# Swapping residues in a minibinder for a pyridoxamine 5'-phosphate oxidase domain

The target is a pyridoxamine 5'-phosphate oxidase N-terminal domain-containing protein from Pseudonocardiaceae.

Target sequence: MTANSGPAPRTLTDDELVELLGKQRFGVLATVKRSGHPHLSTVLYQWDAKERVIRVSTTADRLKARQIRANPRVALHVSGPDVWSFAAVEGDAELVETTDGPDLAPDRRLTITFPATRLYGTALDVGPQAGG

Starting binder: DKEIEELRELIKQMKKLVDFLLEEVLKEGSSSKTYKEALRYAREFEKHVKDFESKGGNDKKAARKAIRGFEDFMDAADDFAYEVAEARQQ

Predicted complex (target, then binder):
Amino acid sequence: MTANSGPAPRTLTDDELVELLGKQRFGVLATVKRSGHPHLSTVLYQWDAKERVIRVSTTADRLKARQIRANPRVALHVSGPDVWSFAAVEGDAELVETTDGPDLAPDRRLTITFPATRLYGTALDVGPQAGG
Amino acid sequence: DKEIEELRELIKQMKKLVDFLLEEVLKEGSSSKTYKEALRYAREFEKHVKDFESKGGNDKKAARKAIRGFEDFMDAADDFAYEVAEARQQ
């Protein structure tokens, strides 16, 4: 059936979501403003697949850090390699002070750290056969 | 080394974004603290990218310093853009 021969939407499995998070580097972090509206910022993130934790580096006087201090609820949206796939991660963040080795003065650097309390995403089934 | 190849590609993407933001968002100038911070971190990012390139794109330490500069630039630029939007609502 030609009208229905295109890729089908599907949910990603946990393994596929973990793989997507491990391969991408940029995401959109959502933090909560005092008004209750979200603030969105583009960030580099690190995914710790073993601990199932997202880490984002920032400094203490940034808006995102102040917002997290007031409300720890965050989300991260990570696009896959095409526009049809994504992973979304939700959790409650903590701000962890980061110290480097000798001879580096602290820059009041914080790591935003949150567990993947919810992890979900979708894609179109465009695998090698469909994309080939 | 797969990690260094990934760092090269990442730095290439970061250069494109920093250049775009300098041309389109930070072009007009400002006296605000966040604007001045964004310009400073862009210069630090570019310095560390040049260091990375001068070492043949093979020095992971230089790559990580460039990444830190990028992170600080994006944070400052985001705060600046937010402040500009807030001021226009008044």

All structures and binding outcomes here are computed predictions, with no experimental measurements behind them.

## The second and third helices

What happens when binder tyrosine 41 goes to phenylalanine and lysine 65 to tyrosine?

The pair is predicted to strengthen binding, and this design replaces the start as the reference. Neither old residue has a lasting target contact. Phe41 only grazes target Arg62, Tyr65 makes no stable contact, and binder Asp75 now packs against target Thr58. These small shifts do not single out either swap.

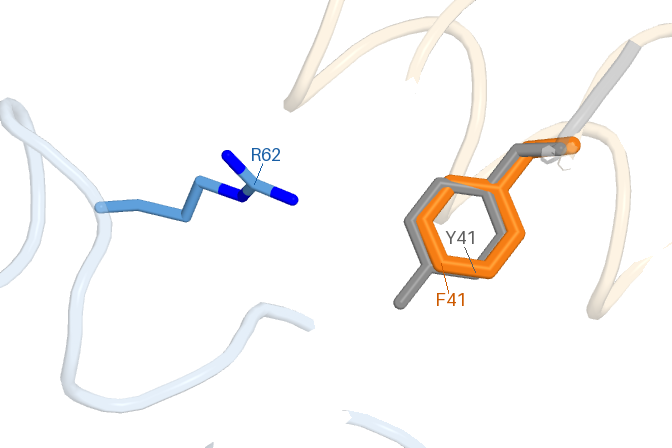
Tyrosine 41 to phenylalanine near target Arg62, with the old side chain gray, the new one orange and target residues blue. The close-ups each come from a single predicted structure, whose polar contacts are dashed; some don't hold up in repeat predictions, and the text doesn't count them.

How does swapping binder arginine 40 to methionine fare?

It scores level with the reference, which stays. Arginine merely brushes target Leu104 and methionine loses that touch, so little seems to be at stake.

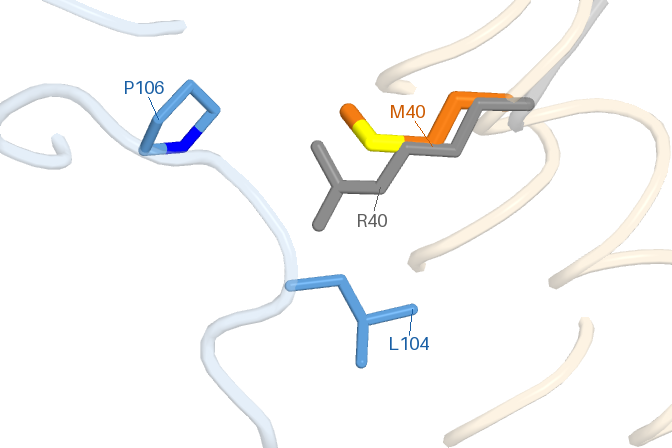
Arginine 40 to methionine, with target Leu104 and Pro106.

What about binder methionine 74 to asparagine with aspartate 75 to glutamate?

Predicted affinity is far lower, and both swaps are dropped. Position 74 trades packing on target Thr42 for a hydrogen bond to its backbone. Glu75 keeps aspartate's hydrogen bond to target Thr58, packing on Thr58 and Arg62, and salt bridge with Lys64. The longer acid may fit awkwardly, but the contacts leave the loss unexplained.

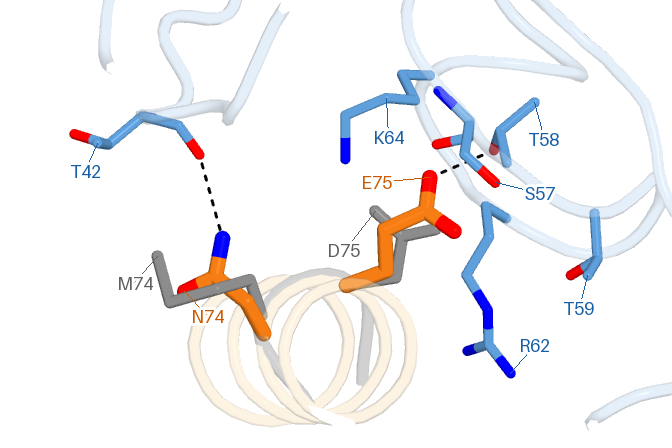
Methionine 74 to asparagine and aspartate 75 to glutamate, among target Thr42, Thr58, Arg62 and Lys64.

Where does binder tyrosine 82 to glutamate lead?

Predicted binding barely changes, so tyrosine stays. Its ring, late in the third helix, rests on target Lys33, His39 and Leu63. Glutamate keeps Leu63 and forms a salt bridge with Lys33, perhaps offsetting the lost packing.

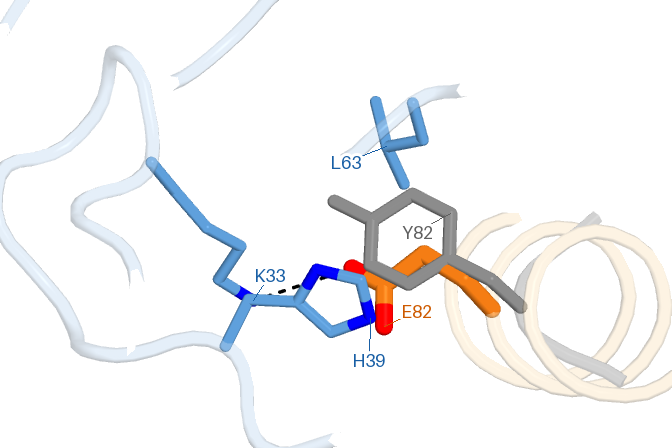
Tyrosine 82 to glutamate, beside target Lys33, His39 and Leu63.

## The first helix and its neighbor

What follows from binder leucine 10 to serine?

This step scores below the reference and is discarded. Leucine lies against target Arg25 and Phe26, whereas serine hardly reaches Arg25. A small polar group probably leaves this patch uncovered.

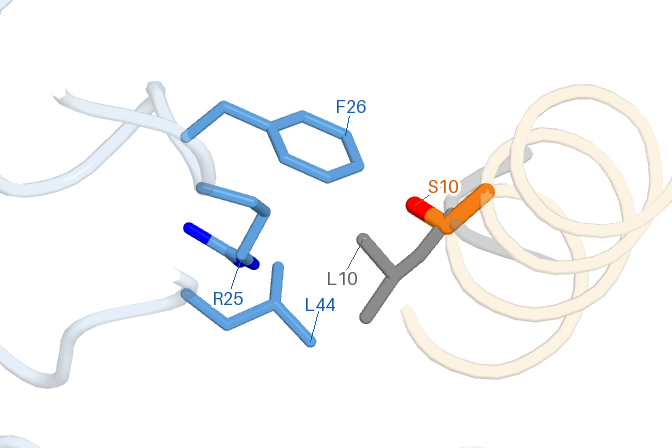
Leucine 10 to serine, with target Arg25, Phe26 and Leu44.

And binder arginine 40 to lysine?

Predicted affinity holds steady, and arginine remains. Lysine preserves the charge but loses the faint touch on target Leu104. Since methionine behaves similarly, charge here seems unimportant in this reference.

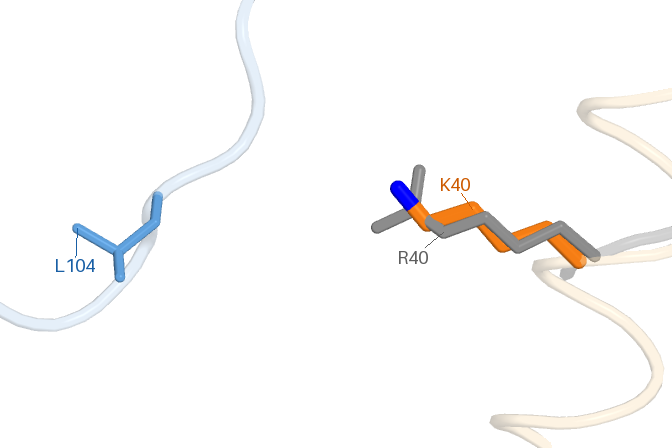
Arginine 40 to lysine, near target Leu104.

What does binder lysine 16 to proline do?

The swap is predicted to strengthen binding and joins the reference. Neither residue holds a target contact. Elsewhere, binder Leu10 and Met14 gain packing on target Leu44, and binder Arg40 hydrogen-bonds to the target's Leu104 backbone, while binder Asp75 loses its packing on target Thr58. Proline often bends helices, so it may reposition the first one.

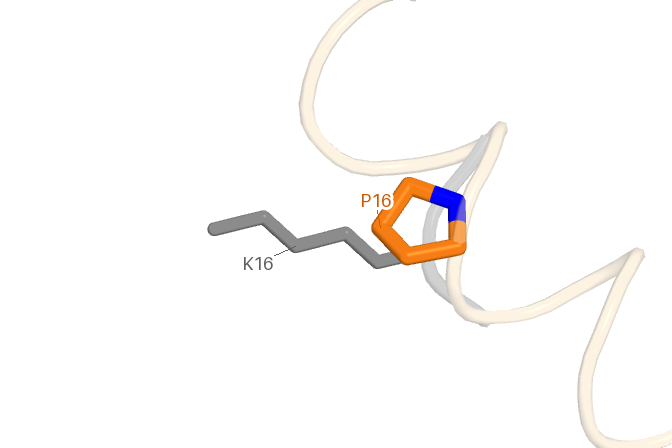
Lysine 16 to proline, with no target residue close enough to draw.

How about binder serine 54 to alanine?

It scores about the same and is not kept. Neither side chain at this second-helix position engages the target, which plausibly explains the tie.

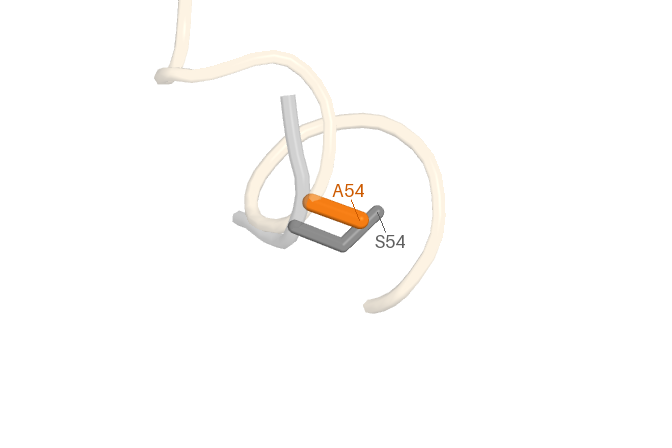
Serine 54 to alanine, with no target residue near enough to show.

## Facing the target's strands and adjoining loops

What comes of binder glutamate 44 to tryptophan plus aspartate 75 to tyrosine?

The design scores far below the reference and is set aside. Trp44 turns a glancing contact with target Leu104 into packing. Tyr75 packs on target Val43, Val56, Thr58 and Arg62 and hydrogen-bonds to the Leu44 backbone, but surrenders aspartate's Thr58 hydrogen bond and Lys64 salt bridge. A bulky ring may suit this polar site poorly, though neither swap is tested alone.

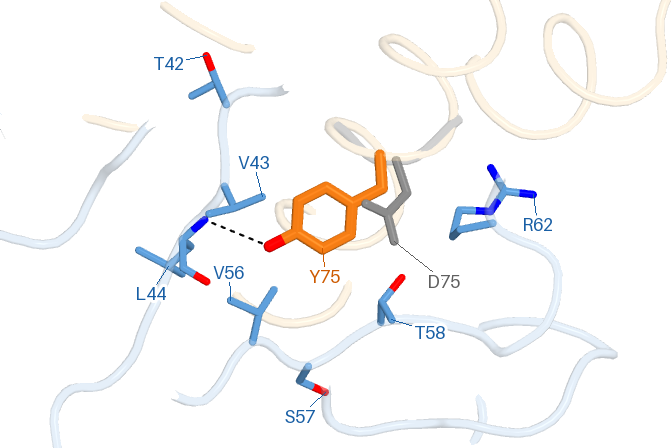
Aspartate 75 to tyrosine, among target Val43, Leu44, Val56, Thr58 and Arg62.

What if binder phenylalanine 70 goes to alanine and glutamate 71 to glutamine?

Together they are predicted to weaken binding, so neither is retained. Alanine loses the ring's packing on target Phe26, while glutamine rests on target Leu44 as glutamate does. The lost aromatic contact is a plausible cause, but the removed charge could also matter.

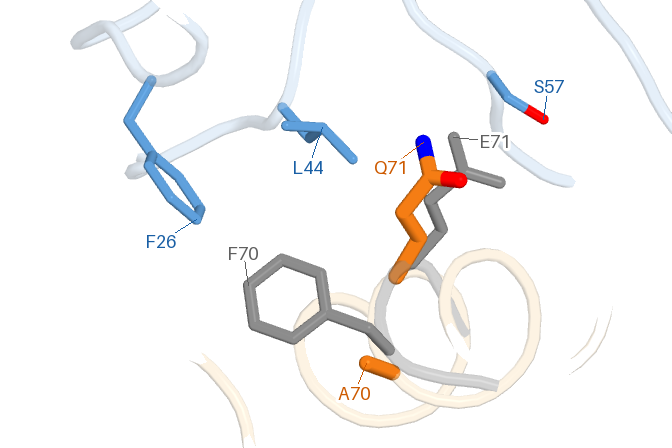
Phenylalanine 70 to alanine and glutamate 71 to glutamine, with target Phe26, Leu44 and Ser57.

What is the effect of binder arginine 68 to glutamate?

Predicted affinity is much lower, and arginine stays. Despite lying near the like-charged target Arg109, it hydrogen-bonds to the target's Pro102 backbone and packs against Pro102, Leu104 and Arg109. Glutamate gains a salt bridge with Arg109 but releases the loop, and binder Arg40 and Phe41 lose their loop contacts too. Holding the loop apparently outweighs pairing the charges.

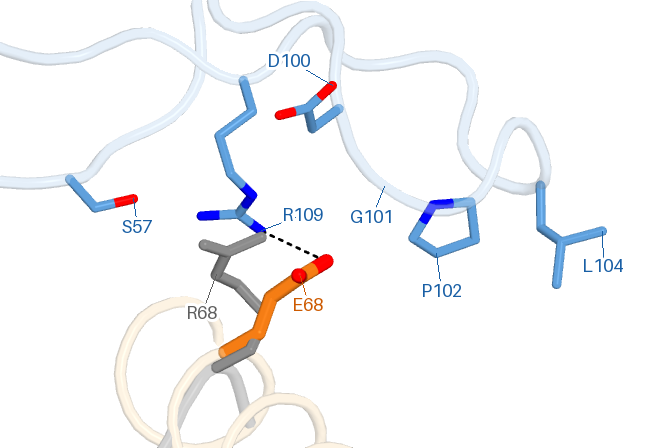
Arginine 68 to glutamate, with target Pro102, Leu104 and Arg109.

How do binder phenylalanine 41 to tyrosine and aspartate 72 to serine compare?

They score on a par with the reference, which stands. Phe41 by now packs on target Leu104 and Ala105, which tyrosine only skims. Ser72 replaces a salt bridge to target Arg109 with a hydrogen bond. Both positions seem tolerant, unless the effects cancel.

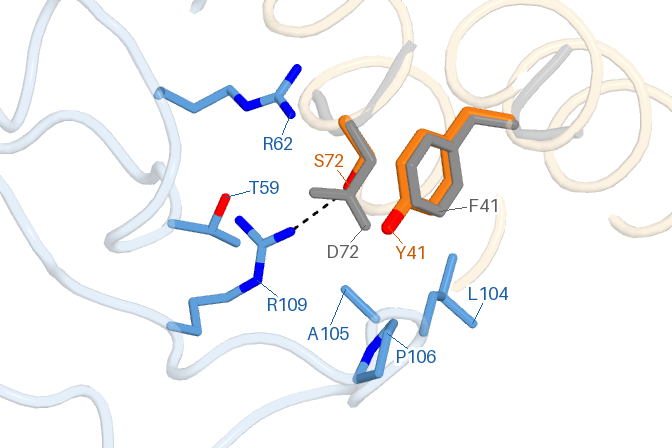
Phenylalanine 41 to tyrosine and aspartate 72 to serine, near target Leu104, Ala105, Pro106 and Arg109.

What about binder methionine 74 to phenylalanine with aspartate 79 to tyrosine?

This step is predicted to weaken binding sharply and is abandoned. Phe74 still packs on target Thr42. Tyr79 remains against target Arg62 but loses aspartate's salt bridge to it, along with the packing and backbone hydrogen bond at Leu63. Those losses may explain the drop, though crowding at 74 could contribute.

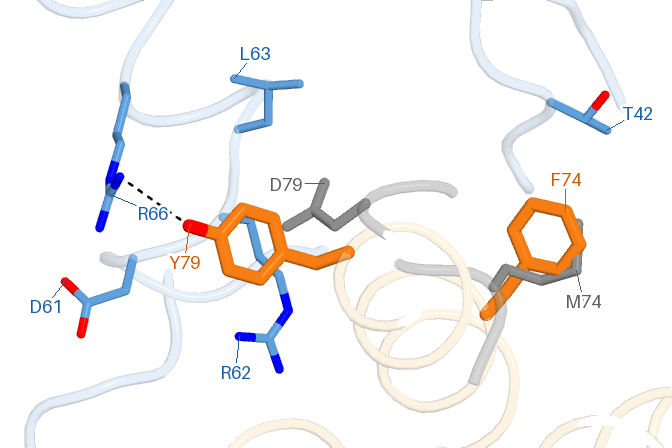
Methionine 74 to phenylalanine and aspartate 79 to tyrosine, with target Thr42, Arg62 and Leu63.

What happens with binder histidine 48 to phenylalanine?

Predicted affinity is essentially unchanged, so histidine remains. Phenylalanine packs against target Leu104, which histidine only brushes, while binder Asp79 loses packing on target Leu63. Extra hydrophobic contact here seems to add little.

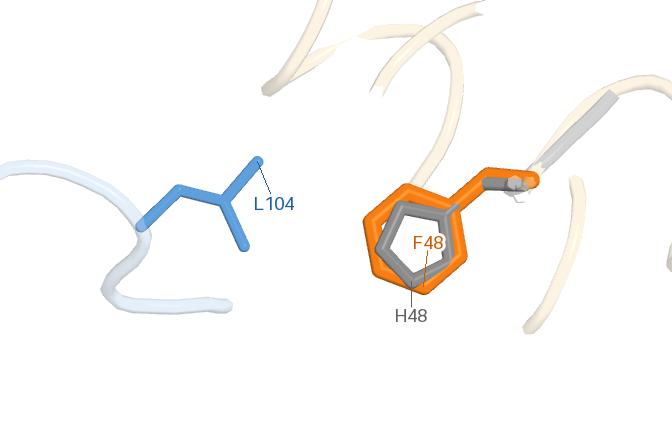
Histidine 48 to phenylalanine, beside target Leu104.

And binder methionine 74 to glutamine?

It scores much like the reference and is not adopted. Glutamine preserves the packing on target Thr42, and binder Leu17 gains contact with target Phe26. A flexible side chain of similar length may be enough at 74, even a polar one.

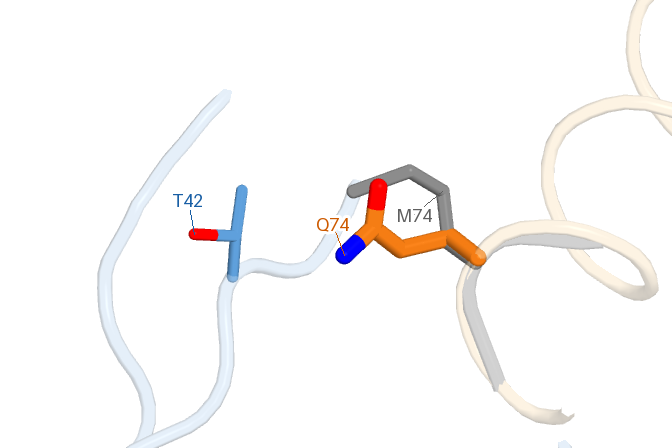
Methionine 74 to glutamine, against target Thr42.

Where do binder tyrosine 65 to asparagine and arginine 68 to histidine lead?

The pair scores far below the reference and is dropped. Tyr65 now packs on target Pro102, which asparagine scarcely touches. His68 lies against target Gly101 and Pro102 but loses arginine's backbone hydrogen bond and its packing on Leu104 and Arg109. This again suggests that gripping the loop matters, although the swaps' shares are unknown.

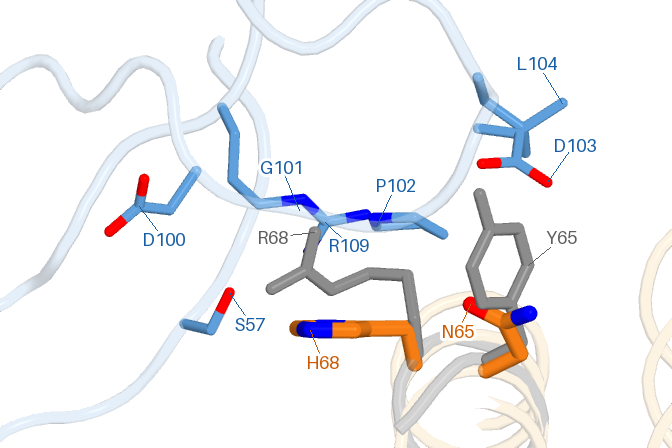
Tyrosine 65 to asparagine and arginine 68 to histidine, along target Gly101, Pro102, Leu104 and Arg109.

## Around the rim

What follows from binder glutamate 37 to leucine with glutamate 71 to glutamine?

Predicted affinity is lower, and the reference stands. Leu37 packs on target Pro106 and removes a like-charge pairing with Asp61, but forfeits the salt bridge to Arg62. Binder Lys33 also loses its bridge to target Asp61. Gln71 still rests on target Leu44. The lost bridges may be responsible, yet both steps containing Gln71 fall short, so it remains a suspect.

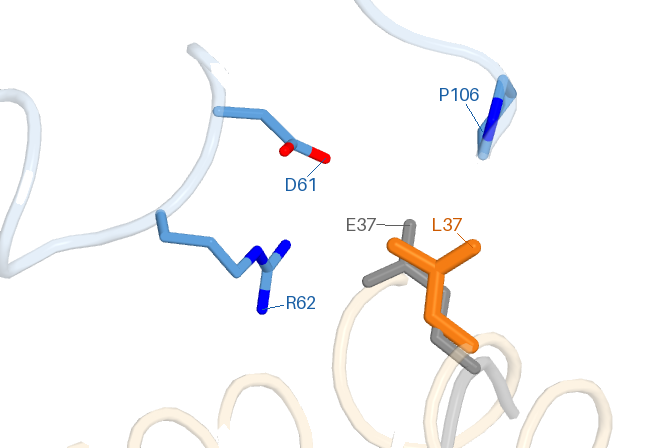
Glutamate 37 to leucine, with target Asp61, Arg62 and Pro106.

What does binder leucine 17 to methionine do?

It scores above the reference and is carried forward. Leucine has no lasting target contact, whereas methionine packs against target Phe26. Its longer, flexible side chain probably reaches the ring more easily.

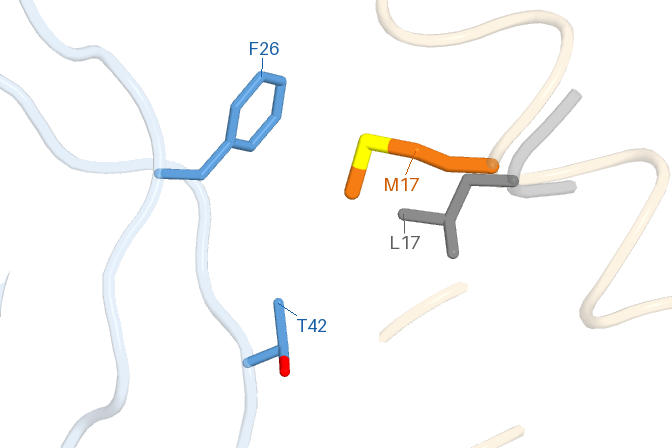
Leucine 17 to methionine, with target Phe26 and Thr42.

How does binder tyrosine 82 to glutamate fare in this background?

Predicted binding is again about equal, and tyrosine stays. Glutamate exchanges packing on target Lys33 and His39 for a Lys33 salt bridge while keeping Leu63, apparently an even trade.

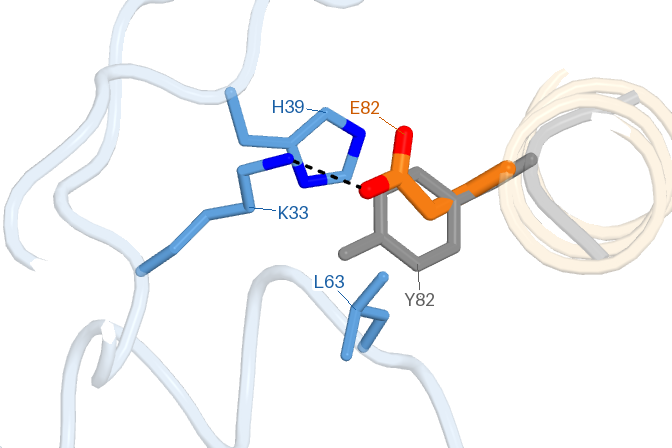
Tyrosine 82 to glutamate, near target Lys33, His39 and Leu63.

## The whole interface

The best design carries Pro16, Met17, Phe41 and Tyr65. Its predicted affinity is far higher than the start's, and its interface is modelled with confidence.

Final binder: DKEIEELRELIKQMKPMVDFLLEEVLKEGSSSKTYKEALRFAREFEKHVKDFESKGGNDKKAARYAIRGFEDFMDAADDFAYEVAEARQQ

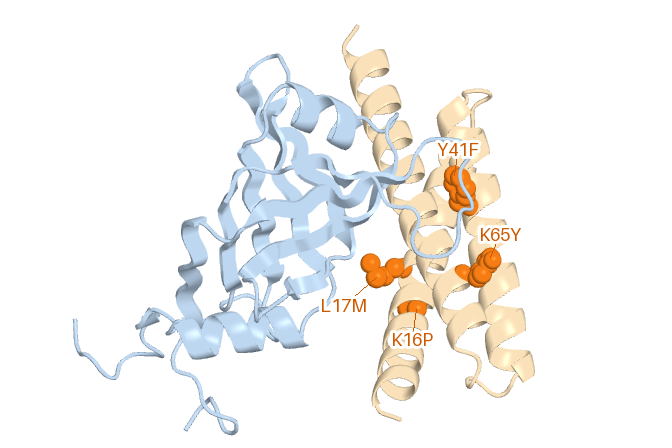
The final complex, with the target pale blue, the binder pale orange and side chains that differ from the start as orange spheres.

The predictions favor hydrophobic cover for target Phe26 and Leu44, supplied by binder Leu10, Met14, Met17 and Phe70, with Pro16 possibly helping indirectly. They favor Arg68 holding the target's Pro102 to Leu104 loop, alongside binder Phe41 and Tyr65. Near target Arg62 and Lys64, they favor acids: short aspartates at binder positions 75 and 79 and glutamate at 37, although that evidence comes from paired swaps.

Binder position 74 accepts methionine or glutamine, 82 accepts tyrosine or glutamate, and 40, 48 and 54 tolerate the swaps tried. The predictions argue against shrinking the hydrophobic side chains over target Phe26, replacing the acids with bulky rings, or giving up Arg68's hold on the loop for a salt bridge.